Substitutions in an antibody Fv against competence protein ComFB

The target is competence protein ComFB from Gammaproteobacteria.

Target sequence: MNFENIHNYYEKLVFERLQDEVAEKQGITDEDLLEDVACVALNRLPTRYVRYDVDTAFFMSDEERQHMEIQVAAAVDAALEYVQQNGLLHEAG

Starting Fv, numbered sequentially along each chain: VH: DVKLVESGGGLVKLGGSLKLSCAASGFTFSVYYMSWVRQTPEKRLELVATINDDGSSAYHPDTMKGRFTISRDNAKNTLYLQMSSLKSEDTALYYCARRKLLEGLGFNYWGQGTTLTVSS VL: DVVMTQTPLSLPVSLGDPASISCRSSQSLEDSNGNASLHWYLQKPGQSPKLLIYKVSNRYSGVPDKFSGSGSGTDFTLKISRVEAEDQGVYFCSQLLGGTYTFGGGTKLEIK

Backbone model:
């Protein structure tokens, strides 16, 4: 059995937003911070497990796509504010 | 800076094979879906293939299925396109492009392209 | 398959004038909520394409506000409020519907 092909699609969206909107556009490149933000954001999002990521991306309705995009933006933005205000998760006492 | 550099193009005979490469730098390559897009001599753009972030899933339009295989090596930050059974209509400028899942699968960065010419 | 038709194929424009480029699909690109994955790219002479507008009307980062996108259903428009020499090139629309990603045939904008 190979479960390595099973992915949470929200992870793909969160990681892309972090790279595009946080790292590239805002210049925030501290890996520990970005990983903490990812964790906070993902724990605030539902799950969407898939086996065929590219098919999912291409065949997903624009309605579902827009809904997921709104959720990811809100979760990542809130997570960034939270981590910046409260410090890194492993360093927060 | 995001940078995508294609290579491996050239002159190939009908029915031949060729492997294109795209070297990526300036971003976390392993996070992004990637595509090959070609531009014909008539300047028309066509999607050739898309691959997910870890290389476990790929899409090829029906016209490309069986002849073209997209792959990636995240340890080398490199995207590949293996082409076989080449036809005259495969003559084109081949671009490596970074995809945006969050923006309706748009292409936010493109390389400069590598040219494939298929001769009779 | 979804066919994308761009008009005009060639668009000569006087410097400083507005420009309008049309992209029409053979079937509706909108879902029940009005969302559509319709994008616009500009390919300047000697360059690769660059993303201008995504999902009908959203300007990509760094794109000047003289570019605007609009439309619904099968009819979509890219407007340039004031054309400059640097806006010359070929404009492409693209669409994603039901797993099919295709481009329009392009519109060449030139200063006359």
């Amino acid at each position: 059995m190979n479960f390595e092909n099973i992915h949470n699609y929200y992870e793909k969206l969160v990681f892309e937003r972090l790279q595009d909107e946080v790292a590239e556009k805002q210049g925030i490149t501290d890996e520990d911070l970005l990983e903490d933000v990812a964790c906070v954001a993902l724990n605030r999002l539902p799950t969407r497990y898939v086996r065929y990521d590219v098919d999912t991306a291409f065949f997903m309705s624009d309605e579902e796509r827009q809904h997921m995009e709104i959720q990811v933006a809100a979760a990542v933005d809130a997570a960034l504010e939270y981590v910046q205000q409260n410090g890194l998760l492993h360093e927060a006492g | 800076d995001v940078k995508l550099v294609e290579s491996g193009g050239g002159l190939v005979k009908l029915g031949g094979s060729l492997k294109l490469s795209c070297a990526a730098s300036g971003f976390t390559f392993s996070v992004y879906y990637m595509s090959w897009v070609r531009q014909t001599p008539e300047k028309r753009l066509e999607l050739v293939a898309t691959i997910n972030d870890d290389g476990s899933s790929a899409y090829h339009p029906d016209t490309m299925k069986g002849r073209f295989t997209i792959s990636r090596d995240n340890a080398k930050n490199t995207l590949y396109l293996q082409m076989s059974s080449l036809k005259s209509e495969d003559t084109a400028l081949y671009y490596c492009a970074r995809r945006k899942l969050l923006e309706g699968l748009g292409f936010n960065y493109w390389g400069q392209g590598t040219t494939l010419t298929v001769s009779s | 398959d979804v066919v994308m038709t761009q008009t005009p194929l060639s668009l000569p424009v006087s410097l400083g004038d507005p420009a309008s480029i049309s992209c029409r699909s053979s079937q509706s690109l909108e879902d029940s909520n009005g969302n559509a994955s319709l994008h616009w790219y500009l390919q300047k002479p000697g360059q690769s394409p660059k993303l201008l507008i995504y999902k009908v009307s959203n300007r990509y980062s760094g794109v000047p506000d003289k570019f605007s996108g609009s439309g619904s259903g099968t009819d979509f428009t890219l407007k340039i409020s004031r054309v400059e020499a640097e806006d010359q090139g070929v404009y492409f629309c693209s669409q994603l519907l039901g797993g099919t990603y295709t481009f329009g045939g392009g519109t060449k904008l030139e200063i006359k």

All structures and outcomes here are computed predictions, and none has been tested by experiment.

The first variant carries VH Y33E and is predicted to fall far short of the starting design. In CDR-H1, Y33 rests against target V54. The glutamate variant has no reliable modelled pose, so its contacts are unknown, but a carboxylate is plausibly a poor replacement for an aromatic ring beside a hydrophobic valine. The starting design remains the current lead.

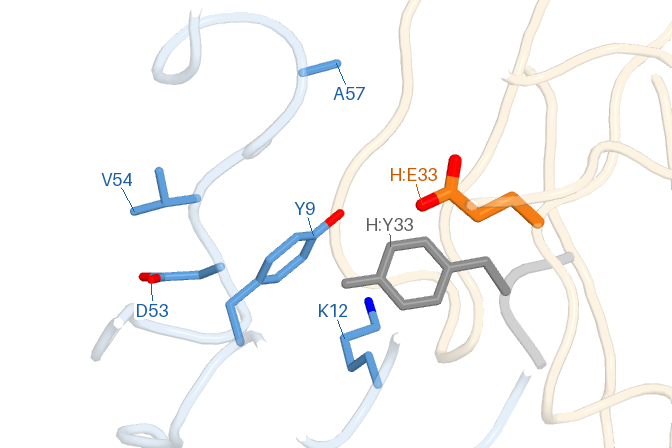
VH Y33E near target K12, D53 and V54, with the old side chain in gray, the new one in orange and target residues in blue. Only one of the repeated predictions is pictured each time, with dashes for its possible hydrogen bonds; the description keeps to bonds found in a majority of the models.

With VH S57T and VL G99Q, the binder is predicted to hold the target far less tightly. VH S57 in CDR-H2 touches target V54 and hydrogen bonds to its backbone, while VL G99 in CDR-L3 makes a backbone-to-backbone hydrogen bond with target F58. The variant cannot be placed with confidence. Added bulk could disturb either close approach, and neither substitution can be blamed alone.

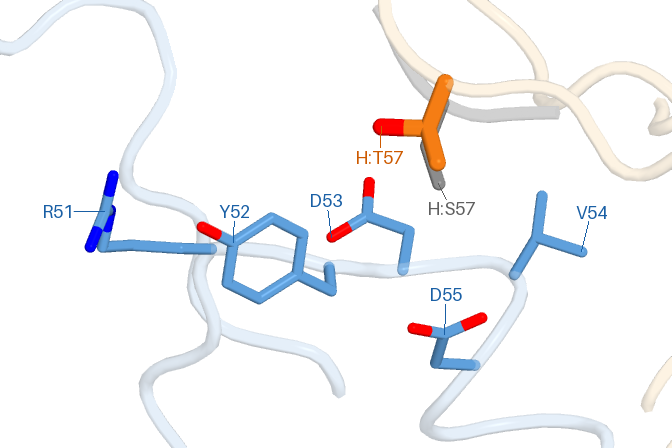
VH S57T beside target D53, V54 and D55.

A variant combining VH R98K and VL D31S is built from the current lead and is modelled as a much weaker binder. VH R98 in CDR-H3 forms salt bridges with target D20 and E24. VL D31 in CDR-L1 lies against target D62 and E63 and hydrogen bonds to the latter's backbone. Both replacements are shorter and may miss these partners, although there is no dependable pose to show it.

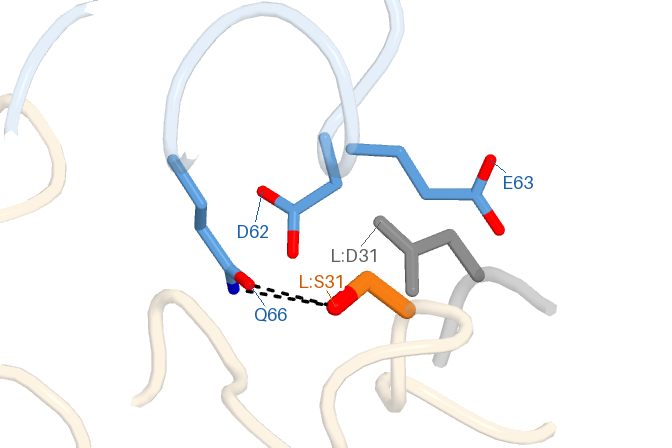
VL D31S with target D62, E63 and Q66.

The complex bearing VH T28M is expected to be far looser than that of the current lead. T28 in CDR-H1 hydrogen bonds to target Q19. The variant's pose is uncertain, but methionine has no hydroxyl, which suggests that a small polar group suits this spot better than a long nonpolar one.

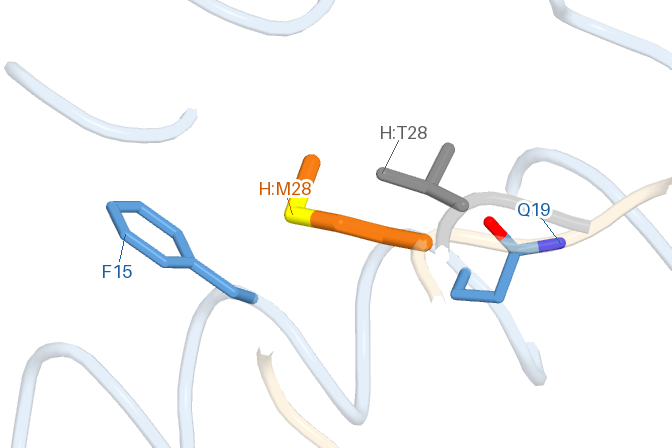
VH T28M near target F15 and Q19.

With VH L102M and VL G98E in place, the binder outperforms the current lead in the prediction. VH L102 in CDR-H3 sits against target L13, E16, R17 and E69. Methionine trades the contact with target R17 for one with V72 and keeps the backbone hydrogen bond to target E16. VL position 98 in CDR-L3 only grazes target F58 and F59, before and after. Elsewhere, VH T50 loses its packing against target V54, as does VL N33 against target E63. A flexible methionine reaching hydrophobic target V72 could explain the gain, but its effect is not isolated. Both substitutions are carried forward.

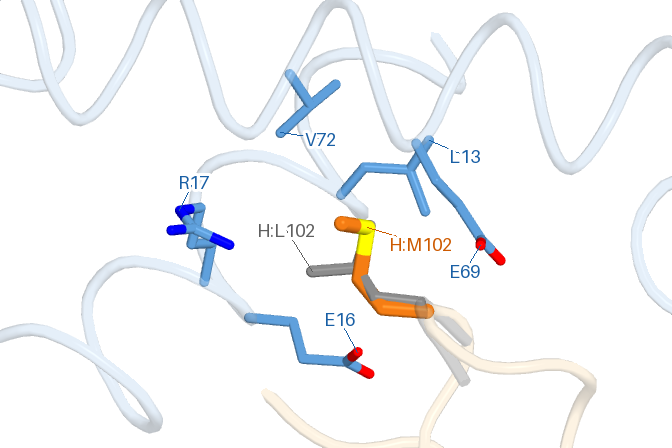
VH L102M among target L13, E16, R17, E69 and V72.

Introducing VL S32G leaves the predicted affinity about where it was. This CDR-L1 serine only brushes target E63, and glycine makes no persistent contact, so the side chain seems to contribute little. VH L101 gains packing against target E16, while VL D31 loses it against target E63. The current lead is unchanged.

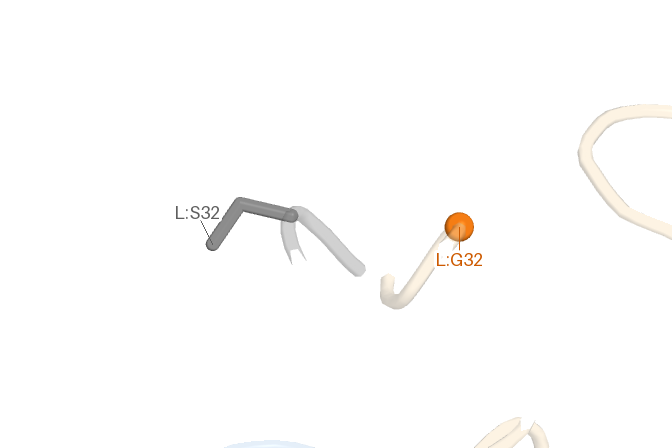
VL S32G, with the earlier binder laid onto the new pose and no target residue near enough to draw.

Assessed next, VH L101A is predicted to underperform the current lead by a wide margin. L101 in CDR-H3 nestles against target K12 and L13, and its backbone hydrogen bonds to target E16. No trustworthy pose emerges with alanine. Since alanine could still make the backbone bond, the missing hydrophobic bulk is the likelier cause.

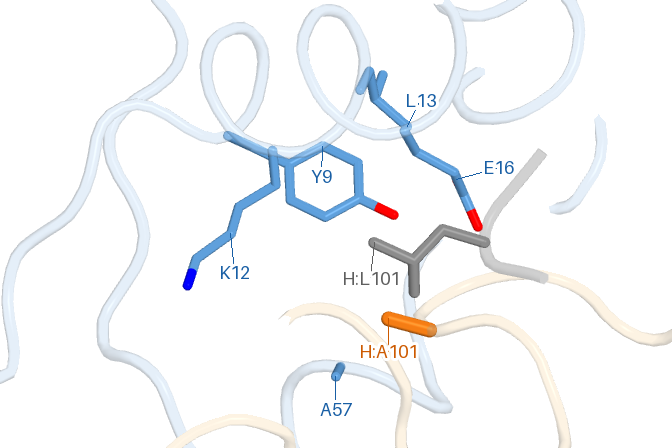
VH L101A with target K12, L13 and E16.

With VH N52K, the modelled binder appears to bind far less tightly. N52 in CDR-H2 hydrogen bonds to target D53 and fits against target D53 and V54. Lysine might seem a natural partner for the aspartate, yet the variant has no well-defined pose. The site probably needs the size and geometry of a short amide more than a positive charge.

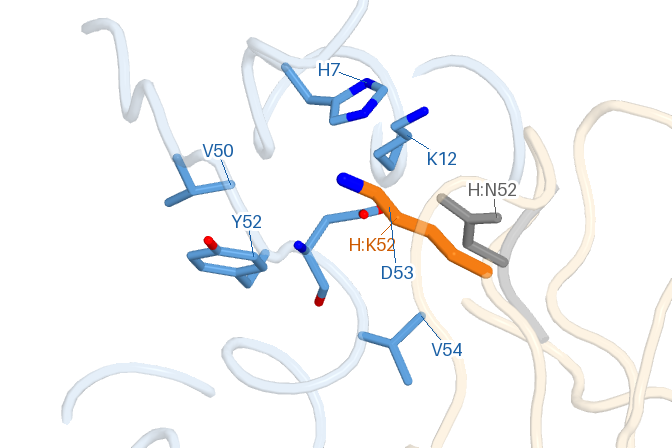
VH N52K laid onto the earlier design's pose, near target K12, D53 and V54.

The VL S37T variant, built from the current lead, is computed to be neither clearly stronger nor weaker. Serine and threonine at this CDR-L1 position both hydrogen bond to target D62, so the extra methyl group appears tolerated without adding anything. Serine stays.

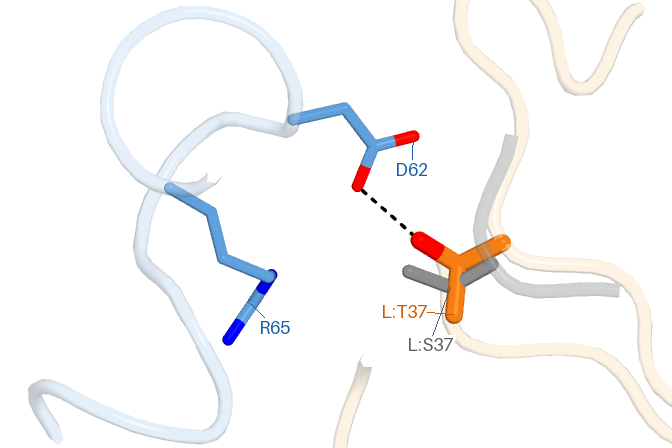
VL S37T beside target D62 and R65.

The complex formed with VH Y32K is predicted to be tighter than that of the current lead. Y32 in CDR-H1 lies against target Q19 and D20 and hydrogen bonds to the latter. Lysine instead forms salt bridges with target E16 and D20, and its charge likely suits this acidic helix face better. VH T28 gains a backbone hydrogen bond to target Q19, and VH L101 gains packing against target E16. VL N35 exchanges packing for a hydrogen bond at target Q66, while VH K100 loses its packing against target E16 and D20. This variant becomes the current lead.

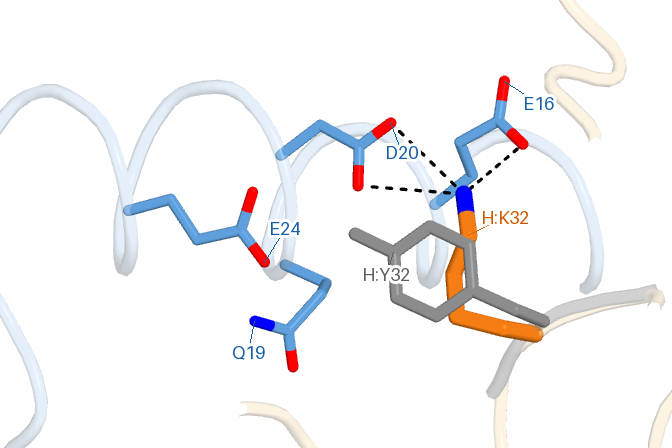
VH Y32K with target E16, Q19, D20 and E24.

With VH F27W and VL L96F in place, the binder is predicted to trail the current lead. VH position 27 in CDR-H1 only skims target Q19 and E24 with either ring, and VL position 96 in CDR-L3 meets target F58 with either side chain. Packing is lost between framework VH L47 and target F58 and between VH M102 and target V72, and VL D31 loses its hydrogen bond to the target E63 backbone. New contacts from VH V2 to target E24 and VH M102 to target E16 apparently do not compensate. Either larger residue may displace its neighbours, and neither is kept.

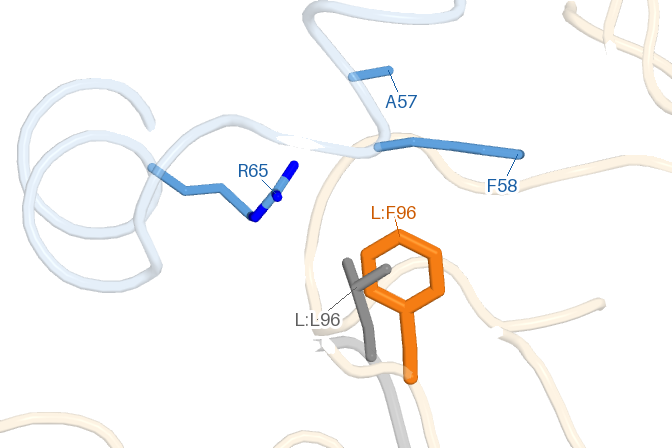
VL L96F near target A57, F58 and R65.

Introducing VH R98K alone sharply lowers the predicted affinity. Arginine bridges target D20 and E24, whereas lysine keeps only E24, and VH K32 also loses its salt bridge to target E16. The charge is the same, so the reach and breadth of the guanidinium group probably matter. This substitution could also account for the earlier result with VL D31S, whose own effect remains unknown.

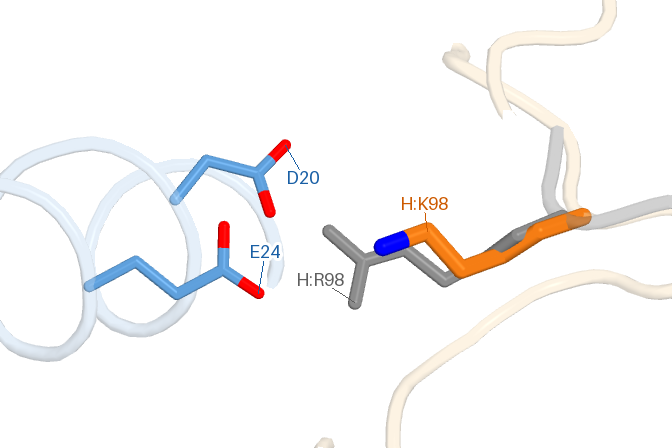
VH R98K with target D20 and E24.

Assessed against the current lead, VH R99F comes out ahead in the prediction. Both residues at this CDR-H3 position contact target F58, but phenylalanine plausibly offers that ring a better nonpolar partner without burying a charge. Packing also appears between VH K32 and target Q19 and between VH L105 and target R65, and VH S57 gains a hydrogen bond to target D53. The substitution joins the current lead.

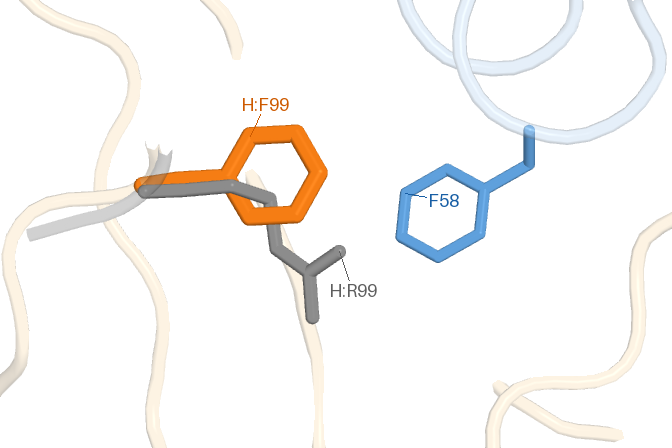
VH R99F beside target F58.

With VH I51R and VH N108H, the binder is expected to bind about as tightly as before. Position 51 in CDR-H2 hardly reaches target V54 with either residue, and the faint contact of CDR-H3 N108 with target D20 does not persist with histidine. VH K100 gains a salt bridge to target E21 with no evident net benefit. Both positions seem peripheral, and the pair is not adopted.

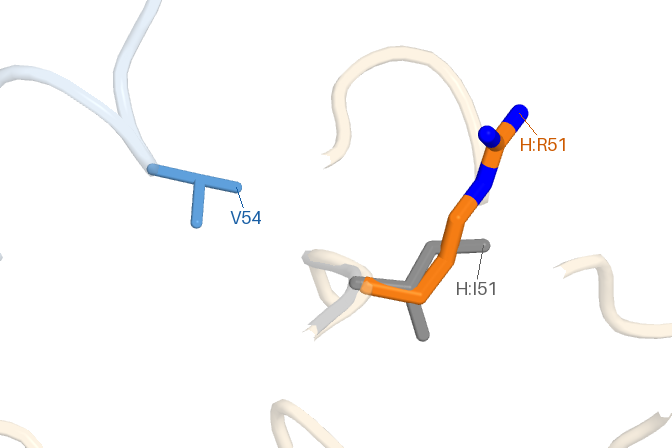
VH I51R near target V54.

Built from the current lead, the variant with VH I51M and VH S57P is by far the weaker predicted binder. Position 51 stays marginal to target V54, while proline loses the serine's hydrogen bond to target D53 and makes no lasting contact. VH Y33 gains packing against target D53, and VH N52 gains hydrogen bonds to the backbones of target D53 and V54. However, target Q19 loses its bond to the VH T28 backbone and its contact with VH V31, and target E16 loses its salt bridge to VH K32. Proline may reshape the loop and is the likelier cause, since position 51 accepted arginine, but the pair is not separated. The current lead stands.

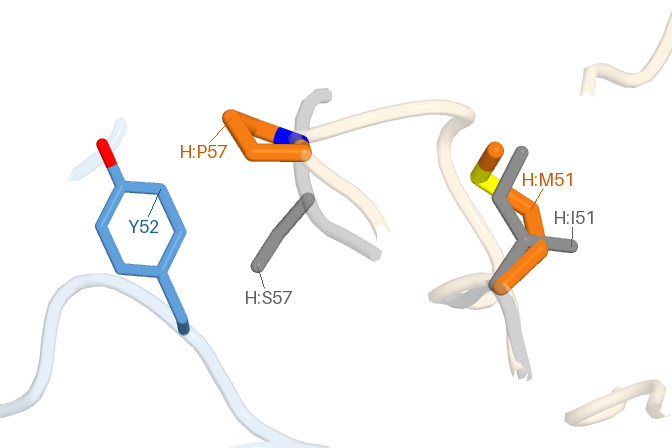
VH S57P and VH I51M near target Y52, with the earlier binder laid onto the new pose.

The best design overall carries VH Y32K, VH R99F, VH L102M and VL G98E. It is predicted to bind far better than the starting design, with a confidently modelled interface.

Final sequence: VH: DVKLVESGGGLVKLGGSLKLSCAASGFTFSVKYMSWVRQTPEKRLELVATINDDGSSAYHPDTMKGRFTISRDNAKNTLYLQMSSLKSEDTALYYCARFKLMEGLGFNYWGQGTTLTVSS VL: DVVMTQTPLSLPVSLGDPASISCRSSQSLEDSNGNASLHWYLQKPGQSPKLLIYKVSNRYSGVPDKFSGSGSGTDFTLKISRVEAEDQGVYFCSQLLEGTYTFGGGTKLEIK

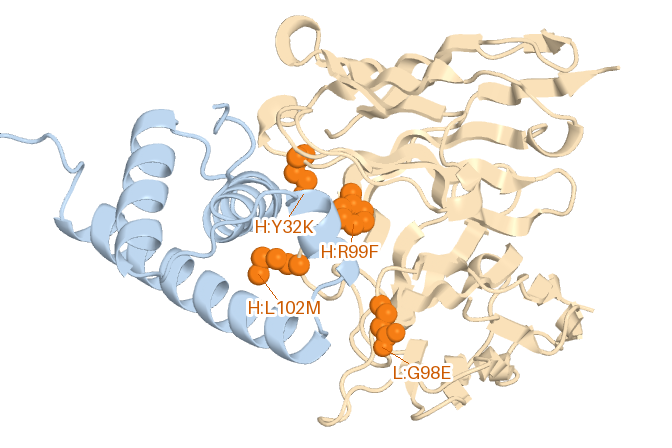
The whole final complex, with the target in pale blue, the binder in pale orange and side chains that differ from the start as orange spheres.

Against target E16, D20 and E24, the predictions favor positive side chains: lysine at VH 32 and specifically arginine at VH 98, accompanied by VH K100. Nearby they favor hydrophobic bulk, with VH L101 against target K12 and L13 and, less certainly, VH M102 reaching target V72. Target F58 is best served by phenylalanine at VH 99, within a largely nonpolar enclosure that includes VH L47, Y59 and L105 and VL L96 and Y101.

Around target D53 and V54, the predictions favor keeping aromatic VH Y33, compact polar VH N52 and probably VH S57, as well as VH T28 at target Q19. They argue against glutamate at VH 33, lysine at VH 52 or 98, methionine at VH 28 and trimming VH 101. On the evidence of paired substitutions only, they also discourage proline at VH 57 and extra bulk at VH 27, VL 96 or VL 99.